Substitutions in a minibinder directed at a viral TFIIB-like protein

The target was a protein from a viral metagenome containing a transcription factor TFIIB cyclin-like domain; the sequence used may represent only one domain of it. The site comprised helical stretches around target Ala146, Val172 and Phe205, together with the loop containing Pro155. It offered a hydrophobic surface bordered by charged residues, including Asp143, Lys153 and Asp206.

Target sequence: MRRRGGQVSEEAKSIAKLSAWSFSSHGERSWMGIFDAIQQSCARAGLPKAIVMDGCALFKKVEDAQKTRGETRRALMAAAIFTSCRQHDATRTHEEVAALFHVSIRSLCKALMRFTDGGSNVLSTQLGIAERICADMDLSDTDRDAIVLMLQKLPEMEHTPKTIVAGVVCSVLGGQIAKVSSASGVSSVSIRKIVDKFKSTAASFDV

The binder had 76 residues in three helices and faced the site mainly with the second and third.

Starting binder sequence: SEEELTEDEREFEEELKRIAREARELRKKRKFTKDEAYEVLRRVAEEFDRRGLEESELASRLYIQFWIFIRRLARQ

Predicted complex (target, then binder):
């Protein structure tokens, strides 16, 4: 990946690996290592060179705007490659691309929001639904922003995107289930189920 | 069974508990506005992302719990 200057030994490689993330302001050498990692991951799937190189360019543009690391970085790499595949009319499944970079499908879908159209994914669908509900109910900018923020951090849930969003909106407002039910088309019973799930997780800070 | 927490998970939990105590103390002195609540939640979400906690179910649950707590303080 990347190295401190000077001579390299096995111990220096180990130390550099442990301190690798301290080079966050690093120049072009850092990018070469990152692009190498992307190329190696994509080689396992036999992706055409043009797709891989365009994906690297997409990743660089997004990463230059906001540096990432760990799972988030791998998810951005996967999202860049997924987007490149789609732009080349060679769309791969979310499952395939997530596996190449060892990330969850949810992480990949969240990362896709950083790219031009985001694609069809759960979070993008949730945000579109939220925008419609917020507009229909004329919610404040602060409430809309809070809804978006919560949706971006939700763990995986076994409910439809519409139901989850309706529950989040009610949780932000602290009520108004009937209005949210009308705006979303989700039953009040389903909304209350989601709200109750969120409340049951709230105990840690309630002292 | 005790779960092994990563350093980032432990530090994130400690940070959230610290901020929650500070928010509660501030609330005793004056109302906590929705804008102040959002700003706190936004900064913590940035720290979540910076630490790469996307796959941490613990961190996600802690953030949701924290989010509900902070919004409730702002509604009082």

All structures and binding effects described here were computational predictions, not measurements. At each step, a script introduced substitutions into the incumbent, the best design up to that point, and the variant was compared with it.

Step 1. The binder carrying p.Ala45Leu was predicted to underperform the incumbent in binding the target. Ala45, in binder helix 2, had only grazed target Leu149 and Lys153. The variant could not be placed with confidence, so its contacts were unknown; leucine may have been too large for the gap. The starting design was retained.

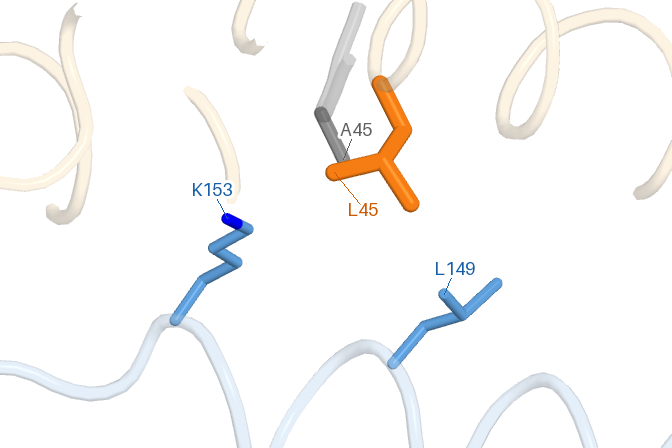
The p.Ala45Leu substitution near target Leu149 and Lys153, with the old side chain in gray, the new one in orange and target residues in blue. These views use one predicted model apiece and draw its polar contacts as dashes; the text follows the consensus of the predictions, so the two can differ.

Step 2. In the model, p.Ser60Glu + p.Gln65Val likely disfavored complex formation. In binder helix 3, Ser60 had rested on target Pro155, while Gln65 had hydrogen-bonded to the Thr201 backbone and lain against Thr201, Ala202 and Phe205. No reliable pose emerged. Glutamate brought negative charge near target Glu156, and β-branched valine suits helices poorly, but either could have been responsible. Both were discarded.

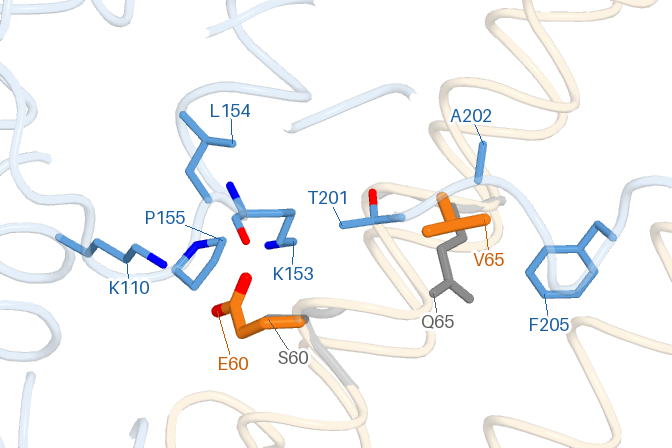
The p.Ser60Glu + p.Gln65Val variant laid onto the earlier pose, with target residues including Pro155, Thr201 and Phe205.

Step 3. Introducing p.Gly52Pro into the binder decreased its predicted affinity for the target. Gly52, in the loop after binder helix 2, had made marginal contact with target Arg69, Glu71 and Thr72. The variant's placement was uncertain. Glycine permits backbone angles that proline cannot adopt, so the loop may have been distorted. Glycine was kept.

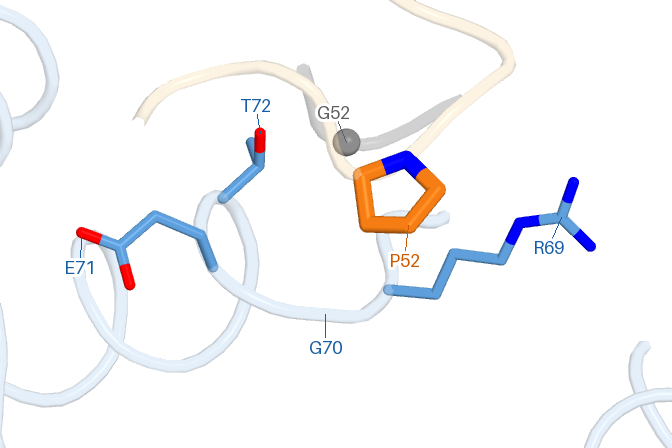
The p.Gly52Pro variant laid onto the earlier pose, beside target Arg69, Glu71 and Thr72.

Step 4. The sequence containing p.Asp35Asn was computed to bind the target about as tightly as the incumbent. Asp35, in binder helix 2, had hydrogen-bonded to target Thr142, which asparagine only brushed. Binder Arg75 also stopped packing against target Gly174. Neither interaction appeared to contribute much, and the incumbent stood.

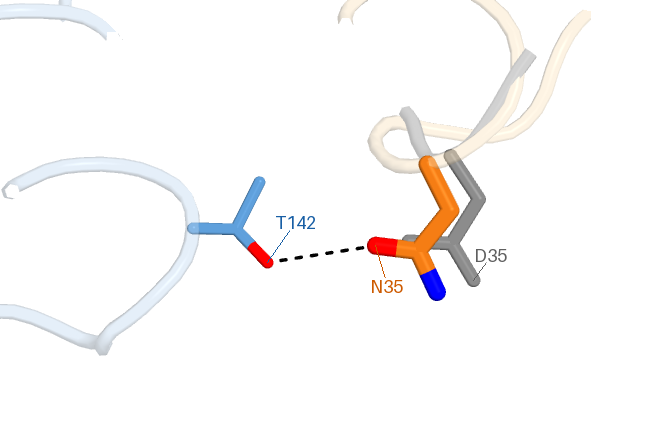
The p.Asp35Asn substitution beside target Thr142, with the old binder laid onto the new pose.

Step 5. The p.Ser60Lys variant's predicted affinity for the target increased. Whereas serine had reached only target Pro155, lysine lay along Lys153, Leu154 and Pro155, and the adjacent binder Arg61 gained contact with Pro155. Lysine's long methylene chain plausibly covered this loop while leaving its charged tip in solvent. The variant became the incumbent.

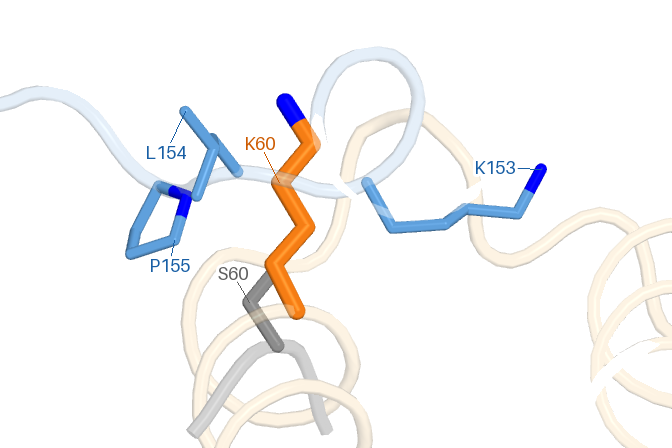
The p.Ser60Lys substitution with target Lys153, Leu154 and Pro155.

Step 6. Versus the incumbent, p.Phe48Leu + p.Lys60Glu was predicted to bind far worse. Phe48, in binder helix 2, had lain against target Lys153, which Lys60 also contacted, and the variant had no dependable pose. Removing the aromatic ring and reversing the charge may each have disturbed this patch. Glutamate at position 60 had also featured in step 2, but was never tested alone. The pair was dropped.

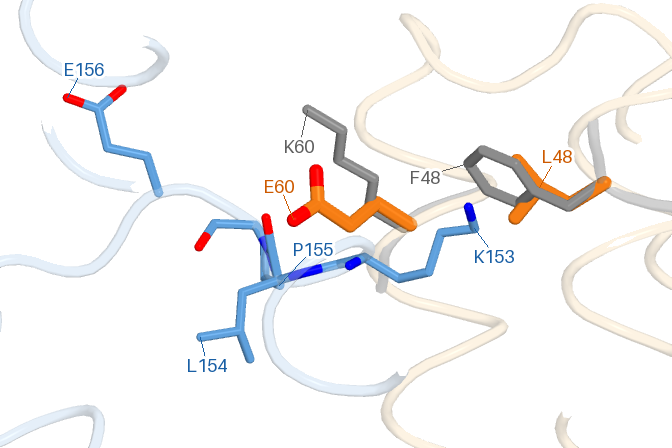
The p.Phe48Leu + p.Lys60Glu variant laid onto the earlier pose, with target Lys153 through Glu156.

Step 7. The binder carrying p.Ala45Asp + p.Ile64Leu fell far short of the incumbent in predicted binding. In the incumbent, Ala45 touched target Leu149, and Ile64, in helix 3, sat against target Met150, Leu154 and Phe198. The new complex was not confidently modelled. Aspartate would put a charge against a hydrocarbon surface, and leucine's different branching might misfit the hydrophobic cluster; these effects could not be separated. Neither substitution was kept.

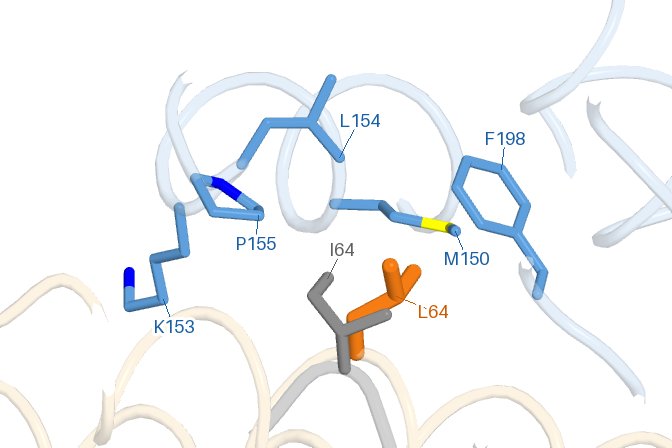
The p.Ile64Leu substitution among target residues including Met150, Leu154 and Phe198.

Step 8. According to the prediction, p.Leu16Glu + p.Gln65Tyr strongly disfavored complex formation. Leu16, in binder helix 1, had packed against target Phe205. Gln65 had contacted Thr201 and Phe205 and, in this incumbent, hydrogen-bonded to Ser204. With no trustworthy pose, a charge beside Phe205 and crowding by the tyrosine ring both remained possible explanations. The incumbent was unchanged.

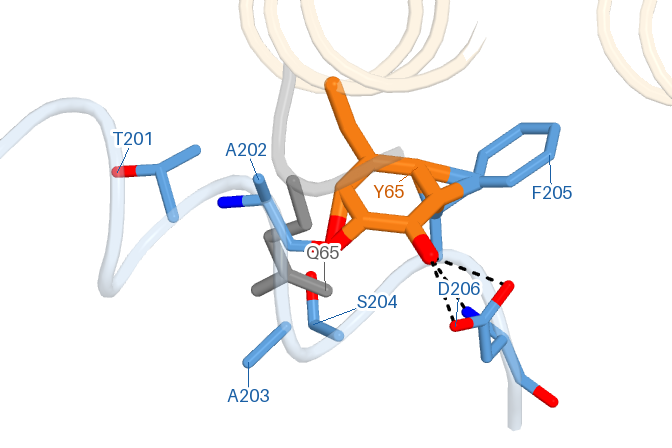
The p.Gln65Tyr substitution beside target Thr201 through Asp206.

Step 9. Introducing p.Phe69Met left the binder's predicted affinity essentially unchanged. Methionine, in binder helix 3, packed against target Phe205 as phenylalanine had, suggesting that this contact did not require a second aromatic ring. Phe69 was retained.

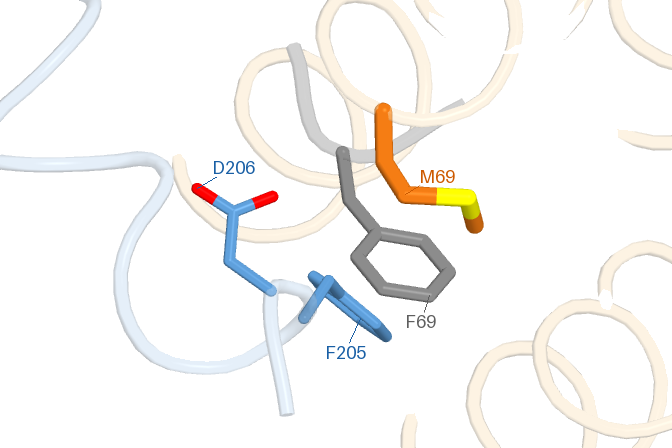
The p.Phe69Met substitution near target Phe205 and Asp206.

Step 10. The sequence containing p.Lys60Leu was computed to bind the target far more loosely. Lys60 had extended along target Lys153, Leu154 and Pro155, whereas the leucine variant could not be positioned reliably. Hydrophobicity alone was evidently insufficient here. Since small, polar serine had been tolerated, leucine's branched bulk or lack of a polar end may have been the difficulty. Lysine stayed.

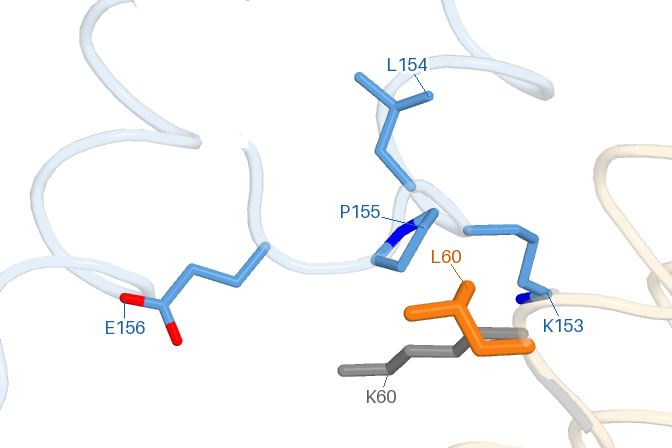
The p.Lys60Leu variant laid onto the earlier pose, with target Lys153 through Glu156.

Step 11. The p.Phe48Trp + p.Arg75Lys variant's predicted affinity decreased. Binder Phe48 had packed against target Lys153, and Arg75, at the end of helix 3, had lain only loosely against target Ser171 and Gly174. The resulting pose was uncertain. The larger indole may have crowded Lys153, although an effect of losing the guanidinium group could not be excluded. Both substitutions were set aside.

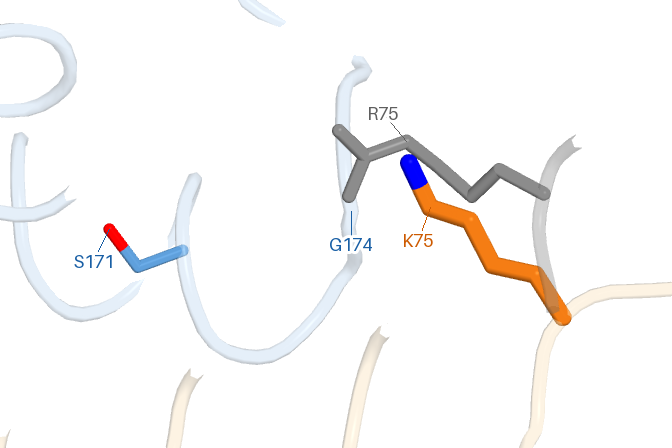
The p.Arg75Lys substitution near target Ser171 and Gly174.

Step 12. Versus the incumbent, p.Glu57Gln + p.Gln65Glu was predicted to bind far better. Glu57, early in binder helix 3, had scarcely reached target Pro155 and Glu156; Gln57 packed against Glu156 and hydrogen-bonded to its backbone. Glu65 preserved glutamine's contacts with target Thr201 and Phe205 and its hydrogen bond to Ser204. Elsewhere, binder Ile64 gained contact with target Lys153, while binder Asp35 lost its bond to Thr142 and Tyr38 its packing on Leu149. Replacing a carboxylate near Glu156 with a hydrogen-bond donor offered a plausible explanation, but neither substitution was tested alone. Both were carried forward.

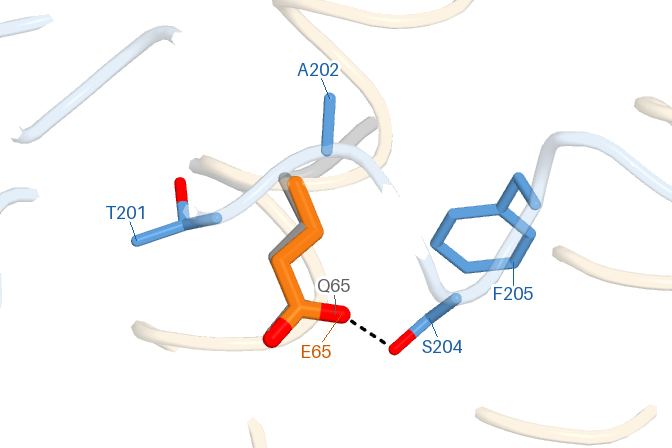
The p.Gln65Glu substitution with target Thr201, Ala202, Ser204 and Phe205.

Step 13. The binder carrying p.Glu65Gly was predicted to outperform the incumbent. Glycine gave up the side-chain contacts with target Thr201, Ser204 and Phe205 and instead hydrogen-bonded to Thr201 through its backbone. Binder Ala20 lost contact with Phe205, and Ile64 with Lys153. The contacts did not fully explain the gain, though removing the side chain may have let the two helices sit closer. The variant became the incumbent.

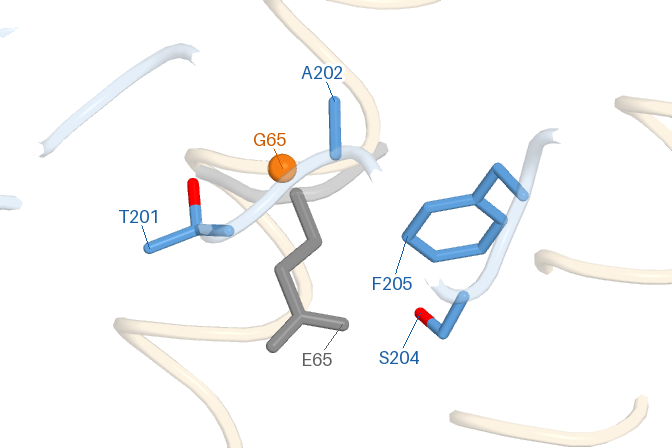
The p.Glu65Gly substitution with target Thr201, Ala202, Ser204 and Phe205.

Step 14. In the model, p.Glu13Leu + p.Phe69Lys likely left complex formation unaffected. Position 13, in binder helix 1, had no persistent target contact with either residue. Lys69 maintained the packing on target Phe205, reached Ala202 and formed a salt bridge with Asp206, while binder Arg72 lost its own bridge to that aspartate. One ion pair apparently replaced another. The pair of substitutions was not adopted.

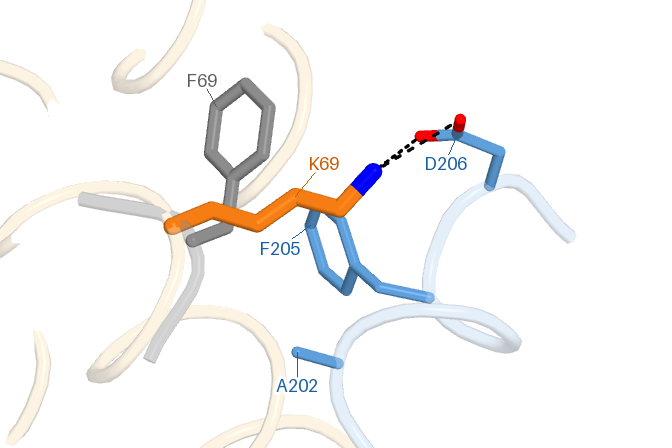
The p.Phe69Lys substitution with target Ala202, Phe205 and Asp206.

Step 15. Introducing p.Tyr63Phe decreased the binder's predicted affinity. Tyr63, in binder helix 3, had packed against target Lys153; phenylalanine did so too and also reached Leu149. Binder Arg71 gained packing on target Val172, but Trp67 lost contact with Ala146 and Leu149. Removing the hydroxyl may have let the ring shift toward Leu149 at the tryptophan's expense. Tyrosine was kept.

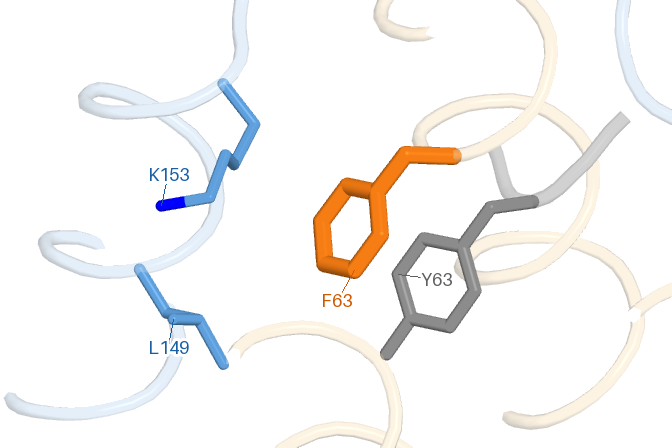
The p.Tyr63Phe substitution with target Leu149 and Lys153.

The best design overall was that of step 13, which differed from the start by p.Glu57Gln + p.Ser60Lys + p.Gln65Gly. It was predicted to bind far better than the starting design, with a confidently modelled interface.

Final binder sequence: SEEELTEDEREFEEELKRIAREARELRKKRKFTKDEAYEVLRRVAEEFDRRGLEESQLAKRLYIGFWIFIRRLARQ

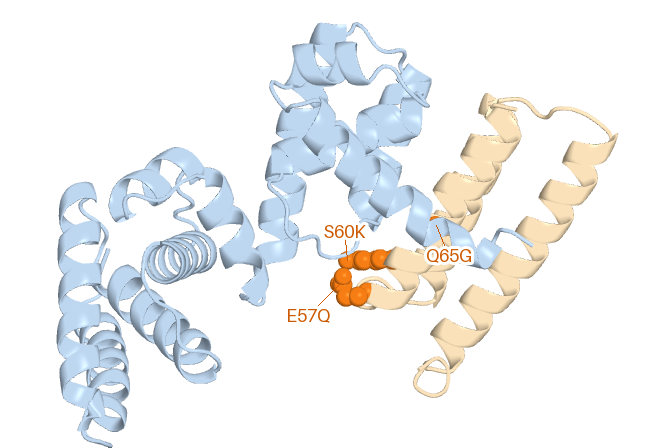
The whole final complex, with the target in pale blue, the binder in pale orange and the side chains that differ from the start as orange spheres.

Taken together, the predictions favored an interface carried by binder helix 3, with hydrophobic Ile64, Trp67 and Ile68 against the target surface formed by Ala146, Leu149, Met150, Leu154, Val172 and Phe198. Binder Leu16, Phe66 and Phe69 covered target Phe205; position 69 also accepted methionine or, in a double substitution, lysine. Binder Phe48 and Tyr63 lay against target Lys153. At the edges, binder Lys34, Asp49 and Arg72 paired with target Asp143, Lys153 and Asp206, respectively, although none of these three was substituted.

Along the target's Lys153–Glu156 segment, the predictions favored a long, flexible lysine at binder position 60 and, less certainly, a neutral hydrogen-bond donor at 57. Opposite target Thr201, they favored glycine at 65. They argued against leucine at 45 or 60, proline at 52 and phenylalanine at 63. Acidic residues at 16, 45 or 60, leucine at 64, valine or tyrosine at 65, and leucine or tryptophan at 48 were also associated with weaker predicted binding, but only in combinations that left their individual effects unresolved.